Interviewer: Which surface of the target does this nanobody cover?

Designer: A strand, a neighboring helical stretch and the chain's end on HlyU, a transcriptional activator from a Phyllobacteriaceae bacterium. All structures and binding effects here are computed, with nothing measured experimentally.

Interviewer: The target sequence is: MSFLKKLFGLGGAAAPADEPAAETRDYKGYVIAAAPLREGAQWRLAGSVSRETDKGRQEHRFIRADVFADRADAIRFAFMKGERLVDELGENVFL

The starting binder, numbered sequentially rather than by an antibody scheme, is: QVQLQESGGGLVQAGGSLRLSCAASGNTYSLLLMGWYRQAPGKEREFVAAISWNGRTGYADSVKGRFTISRDNAKNTVYLQMNSLKPEDTAVYYCASLTADYWGQGTQVTVSS

Modelled complex:
């Protein structure tokens, strides 16, 4: 359950006060969020693809087993993953 | 960790059928959205079909009406039924966990005219 708490941000009180917020990017009508998870000295690739519709917000969360020493790398690959999901799947990302 | 193993590829005549299988293992998160991609020689890998844990499906336009993706969650297995095969369907087919971006080794499908 610690993993799920970190994914949803419920257990993350150990970070420094000035830790950067999750980053977002608009891409082809979708919002891609890069939200790496701190795991000790490393960062796990994680994020989401979302879209607002008349019927509410749709969201696909993704998380990979791979980790990075640099948070910036985890951010770059999270955006790349999100953009690839949009390019390949479009609306099927919300299945 | 995700492990994916494809089977069922082979040589088939145009108009024929094949069924691909993908035996998967991993945590529940990594198996939520599964799919098939394919790559022909000299081309970029392309999306074929996806299926969610609850059975919702989506297809590339090029295969709609001919291919059917399904899954058996008790066996952690995903299937791709390929009917009305064309020479243009010739490719290596990869099973993938789209949530975790894990890929199998691929299975060759060759459609002869």
């Amino acid at each position: 359950m610690s993993f799920l708490k970190k994914l949803f941000g419920l257990g993350g009180a150990a970070a420094p006060a000035d830790e950067p917020a999750a980053e977002t990017r608009d891409y082809k009508g979708y919002v891609i969020a890069a939200a790496p998870l701190r795991e000790g000295a490393q960062w796990r690739l994680a994020g989401s693809v979302s879209r607002e519709t008349d019927k509410g917000r749709q969201e696909h969360r993704f998380i990979r087993a791979d980790v990075f020493a640099d948070r910036a790398d985890a951010i770059r690959f999270a955006f790349m993953k999100g953009e690839r999901l949009v390019d390949e799947l479009g609306e099927n990302v919300f299945l | 960790q995700v492990q994916l193993q494809e089977s069922g590829g082979g040589l088939v005549q145009a108009g024929g059928s094949l069924r691909l299988s993908c035996a998967a293992s991993g945590n529940t998160y990594s198996l939520l959205l599964m799919g098939w991609y394919r790559q022909a020689p000299g081309k970029e890998r392309e999306f074929v079909a996806a299926i969610s844990w609850n059975g919702r499906t989506g297809y590339a336009d090029s295969v709609k009406g001919r291919f059917t993706i399904s899954r058996d969650n008790a066996k952690n297995t995903v299937y791709l039924q390929m009917n009305s095969l064309k020479p243009e369907d010739t490719a290596v087919y990869y099973c993938a966990s789209l949530t975790a971006d894990y890929w199998g080794q691929g299975t060759q499908v060759t459609v002869s005219s």

Is the double swap D101K/Y102N, in the binder's CDR3, a gain, a loss or neutral?

Designer: A predicted loss. Binder Asp101 forms salt bridges with target Arg64 and Lys81, while binder Tyr102 has no stable contact. The variant cannot be placed reliably. Lysine probably repels that positive patch, though the two swaps aren't separated.

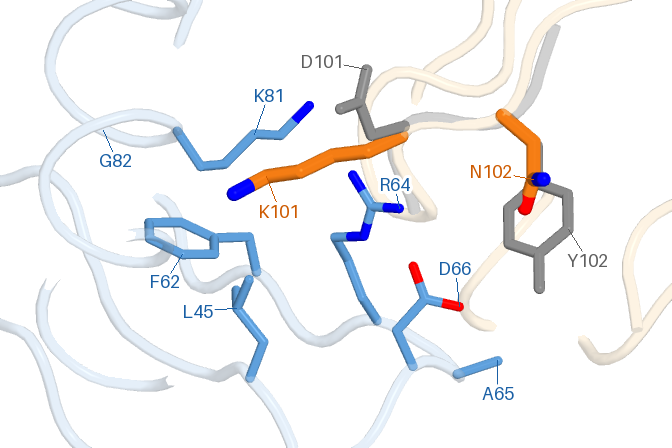
D101K/Y102N is overlaid on the earlier pose near target Arg64 and Lys81, with old side chains gray, new ones orange and target residues blue. Each close-up shows one of several predicted models, with close polar atoms joined by dashes; the description keeps to bonds found in a majority of the models.

Interviewer: If T99K in CDR3 were the only change, would binding stay the same?

Designer: No, it is predicted to increase. Threonine only grazes the target strand, whereas lysine lies against target His60, perhaps through its longer reach. Binder Tyr29 also gains a hydrogen bond to the target's Arg61 backbone. This becomes the parent sequence, on which further swaps are made.

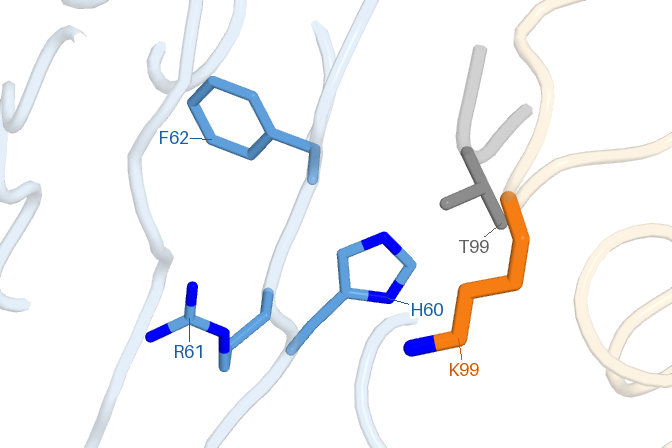
T99K is shown with target His60, Arg61 and Phe62.

Interviewer: Should I prioritize N54Q, in CDR2, when choosing binders to make?

Designer: No particular reason; predicted binding is about unchanged. Neither amide side chain holds a contact with the target, and the parent sequence keeps Asn54.

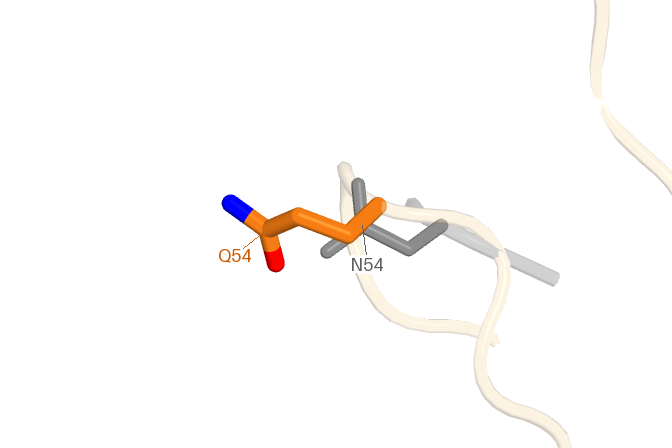
N54Q is shown with no target residue near enough to draw.

Interviewer: Tell me whether K99F gains or loses affinity.

Designer: It loses predicted affinity. Phenylalanine still rests on target His60, but binder Leu33 loses its contact with target Leu95. Covering the histidine is apparently not enough, and lysine stays.

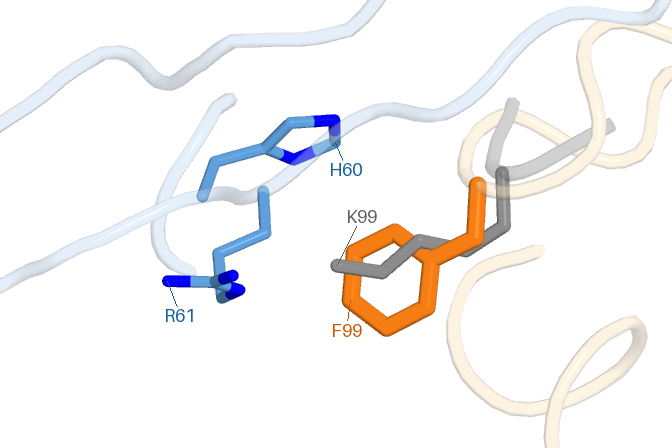
K99F appears beside target His60 and Arg61.

Interviewer: How would you label G58N, in CDR2: gain, loss or neutral?

Designer: A large predicted loss. Binder Gly58 skims target Asn92 and Leu95, and with asparagine there is no dependable bound arrangement. There may be no room for a side chain.

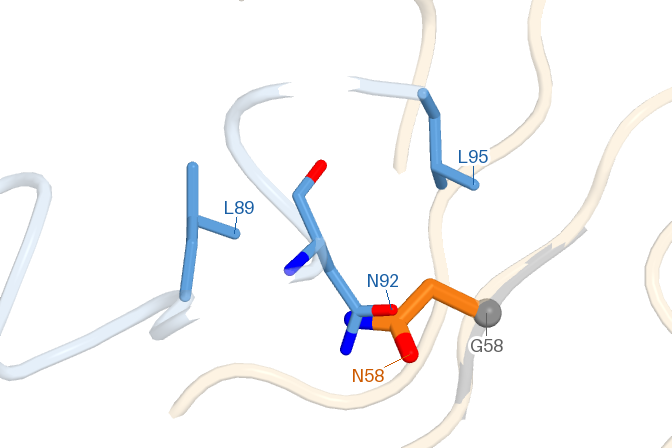
G58N is overlaid on the earlier pose near target Leu89, Asn92 and Leu95.

Interviewer: With only Y59Q, next door, would binding remain the same?

Designer: Yes, roughly, in the prediction. Both residues merely brush target Asn92. Binder Tyr29 loses its hydrogen bond to target Arg61 at no evident cost. The swap isn't kept.

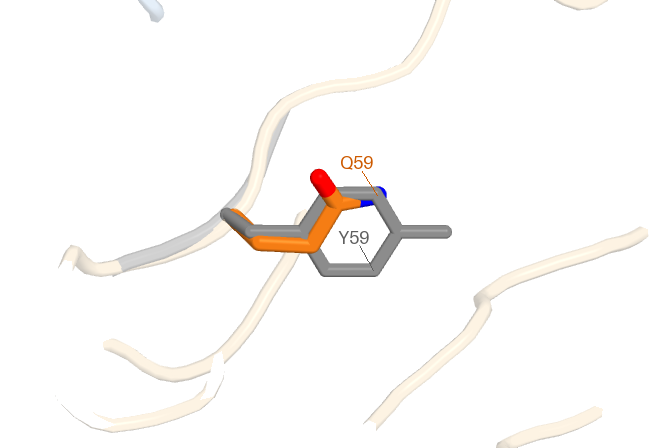
Y59Q is shown with no target residue within drawing range.

Interviewer: Does S52D, also in CDR2, deserve priority?

Designer: No, predicted binding falls. Serine sits against target Leu95, which aspartate hardly reaches. Binder Arg56 loses its packing and hydrogen bond there, and binder Tyr29 loses its bond to target Arg61. Leu95 ends the modelled target chain, so its terminal carboxylate may repel aspartate.

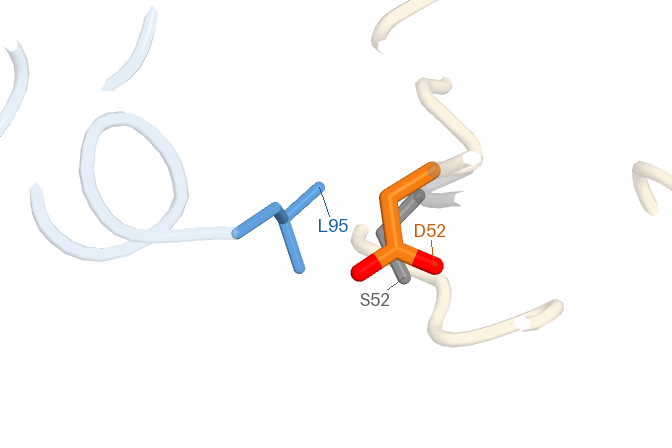
S52D is shown beside target Leu95.

Interviewer: Does L98I/A100S, in CDR3, gain or lose affinity?

Designer: It gains predicted affinity, and both swaps enter the parent sequence. Isoleucine keeps leucine's contact with target Leu89, and serine lightly meets target Ile63 and Arg64, where alanine had no lasting contact. Binder framework residues Tyr37 and Phe47 gain packing against target Leu89 and Glu88 respectively, although binder Lys99 slips off target His60. The helical region may fit more snugly, but neither swap can take sole credit.

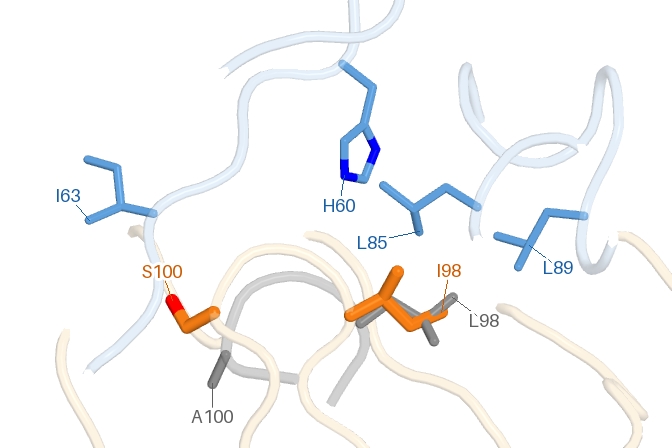
L98I/A100S is shown with target His60, Ile63, Leu85 and Leu89.

Interviewer: Label G58E as gain, loss or neutral.

Designer: Loss, and a large one in the prediction. Glycine's light touch on target Asn92 and Leu95 again gives way to a complex that cannot be positioned with confidence. Since neutral asparagine fares similarly, size seems a likelier cause than charge.

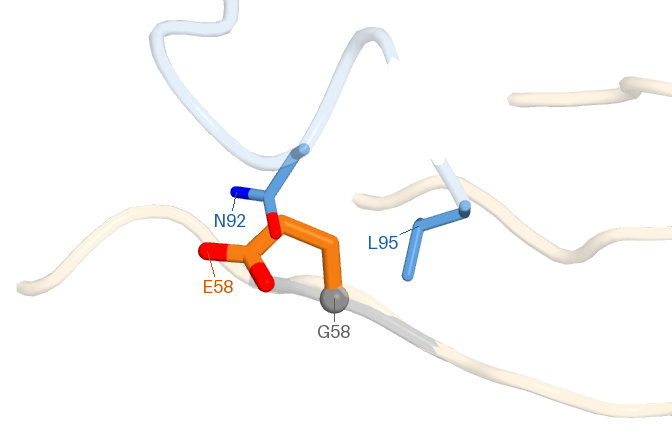
G58E is overlaid on the earlier pose near target Asn92 and Leu95.

Interviewer: If G58T/D101E were the only difference from the parent sequence, would binding hold steady?

Designer: No, it is expected to drop sharply. The binder sits differently, with threonine against target Glu88 and Leu89 and hydrogen-bonded to the Glu88 backbone. Glutamate keeps aspartate's salt bridge to target Arg64 but loses the one to Lys81. Crowding at binder position 58 may force the shift, though either swap could contribute. New contacts don't necessarily mean a better interface.

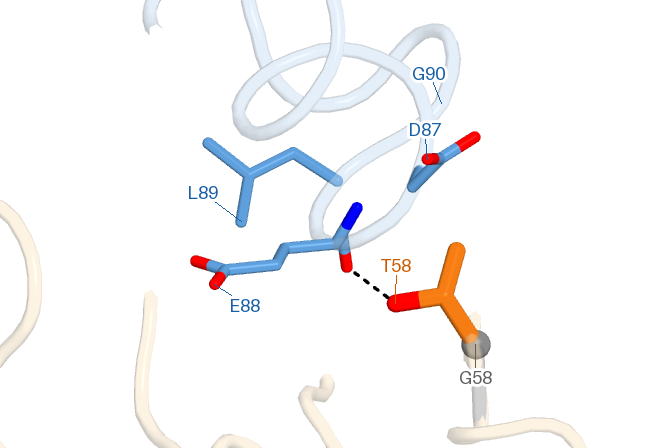
G58T is shown near target Glu88 and Leu89, with the old binder overlaid on the new pose.

Interviewer: Should I prioritize L33T/R56L, spanning CDR1 and CDR2?

Designer: No, deprioritize it; computed binding falls. Threonine preserves Leu33's contact with target Leu95 and adds a hydrogen bond to its backbone. However, the leucine replacing binder Arg56 gives up arginine's bond to that backbone and most of its contact. Binder Tyr37 also leaves target Leu89, and binder Lys99 loses a hydrogen bond to target Arg61. Removing arginine is a plausible cause, but this round doesn't isolate it.

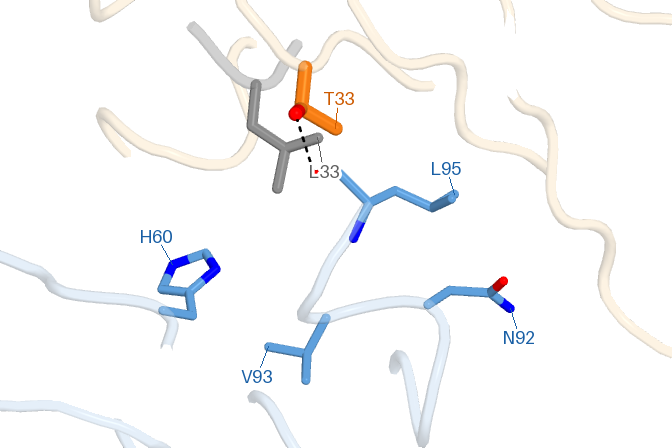
L33T appears with target His60, Asn92, Val93 and Leu95.

Interviewer: Tell me whether Y29H, in CDR1, gains or loses affinity.

Designer: It gains modelled affinity and joins the parent sequence. Histidine retains tyrosine's hydrogen bond to the target's Arg61 backbone and also nestles against Phe62 and Ile63, so the smaller ring may suit the strand better. Binder Ser52 and Lys99 regain contact with target Leu95 and His60 respectively, and binder Ser100 bonds to the target's Ile63 backbone. Binder Tyr37 loses its packing against target Glu88.

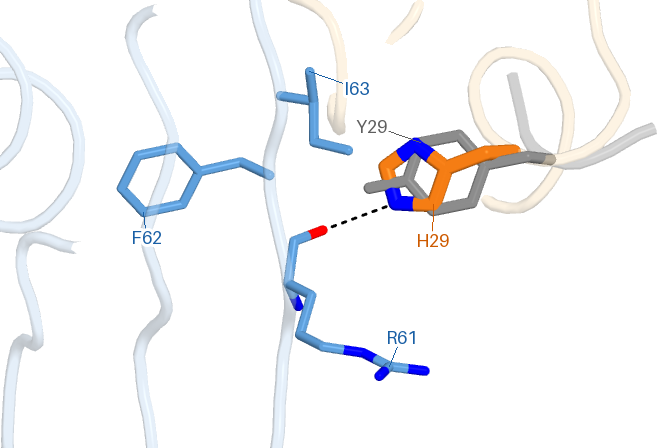
Y29H is shown with target Arg61, Phe62 and Ile63.

Interviewer: Is S52T/N54E, in CDR2, a gain, a loss or neutral?

Designer: A predicted gain, and both are carried forward. Threonine, like serine, rests against target Leu95, while binder position 54 still has no steady partner. Binder Tyr37 returns to target Glu88, and the backbone of binder Tyr59 bonds to target Asn92. In exchange, binder Leu33 and Arg56 loosen their packing against Leu95, and binder Ser100 loses its new bond. Threonine's methyl group may suit the leucine, but these mixed changes don't clearly explain the gain.

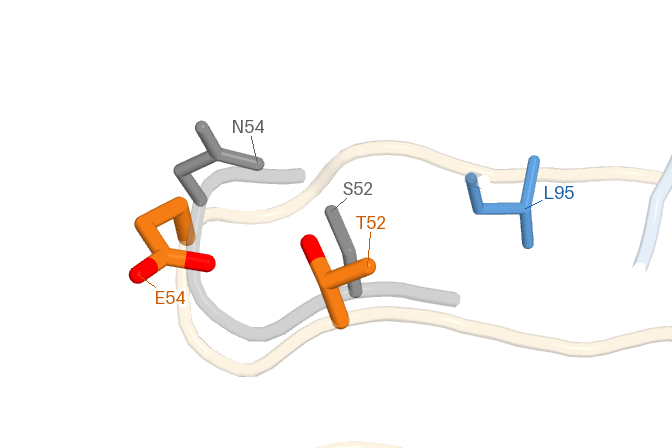
S52T/N54E is shown with target Leu95.

Interviewer: Would binding stay the same with R56V alone?

Designer: No, it is predicted to decrease. Valine touches target Leu95 but cannot supply arginine's hydrogen bond to its backbone, and binder Lys99 loses its bond to target Arg61. Together with the leucine variant, this suggests the chain's end prefers a positive hydrogen-bond donor here.

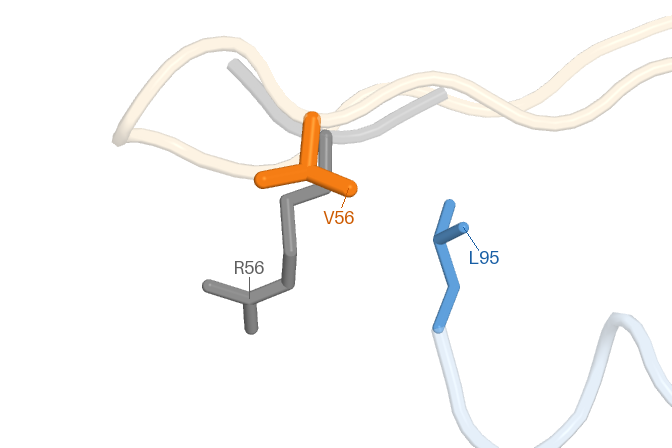
R56V appears beside target Leu95.

Interviewer: Should L33Y/S100I, in CDR1 and CDR3, be a priority?

Designer: No, predicted binding falls steeply. Where leucine only skirts target His60 and Leu95, tyrosine presses on both and bonds to the target's Asn92 backbone. Isoleucine, like serine, scarcely meets target Ile63 and Arg64. Binder Arg56 regains packing against Leu95, while binder Lys99 loses its bond to target Arg61. These contacts don't account for so large a drop, and either swap could be responsible.

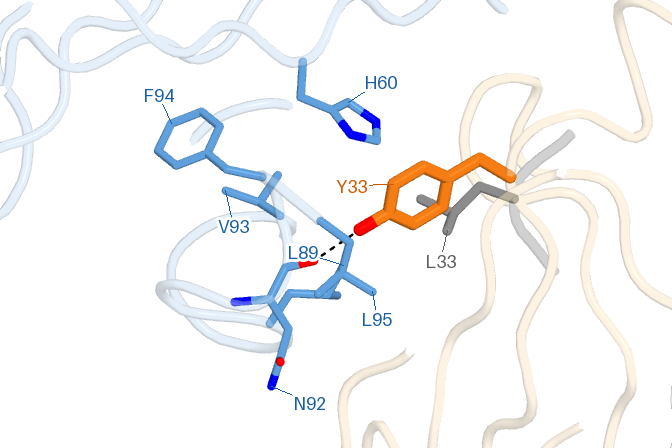
L33Y is shown with target His60, Asn92 and Leu95.

Interviewer: Does K99S gain or lose affinity?

Designer: Neither; predicted affinity is about the same, so lysine stays. Lysine lies against target His60 and bonds to the Arg61 backbone, whereas serine hydrogen-bonds to His60 and contacts target Phe62. Both keep a backbone-to-backbone bond with target Ile63, and the positive charge appears dispensable.

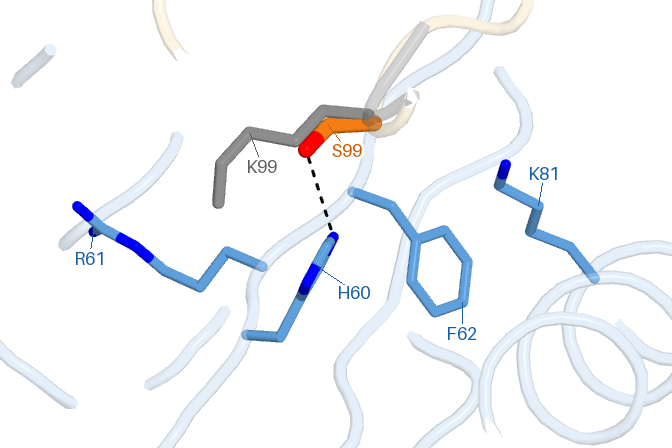
K99S is shown with target His60, Arg61, Phe62 and Lys81.

Interviewer: Which design is best overall?

Designer: The one carrying Y29H/S52T/N54E/L98I/T99K/A100S. It is predicted to bind far better than the start, with a confidently modelled interface. Its sequence is: QVQLQESGGGLVQAGGSLRLSCAASGNTHSLLLMGWYRQAPGKEREFVAAITWEGRTGYADSVKGRFTISRDNAKNTVYLQMNSLKPEDTAVYYCASIKSDYWGQGTQVTVSS

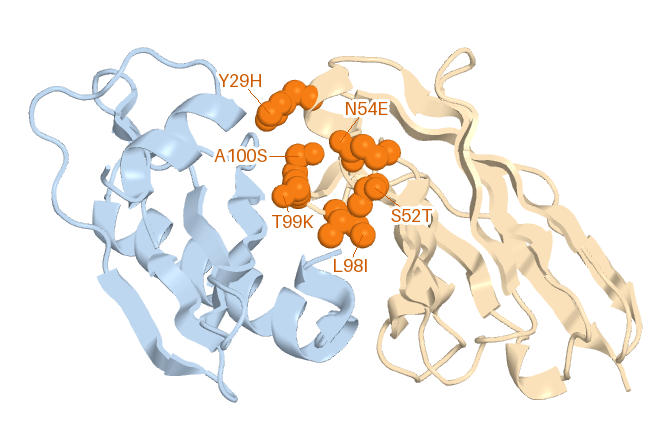
The final complex shows the target in pale blue, the binder in pale orange and side chains changed from the start as orange spheres.

Interviewer: What does this target want from a binder?

Designer: Along the target strand, the predictions favor histidine over tyrosine at binder position 29, and a polar residue at 99 that engages target His60, as lysine and serine do. They favor keeping binder Asp101 paired with target Arg64 and Lys81. Over the helical region, binder Tyr37, Phe47 and Ile98 supply hydrophobic packing around target Leu89, while binder Arg45 forms a salt bridge with target Glu88. At target Leu95, they favor a small neutral residue such as threonine at binder position 52, and arginine at 56.

Above all, they favor leaving binder Gly58 alone. They disfavor aspartate at binder position 52, aliphatic replacements at 56 and phenylalanine at 99. Lysine at 101, tyrosine at 33 and isoleucine at 100 also look risky, though each appears only in a paired swap.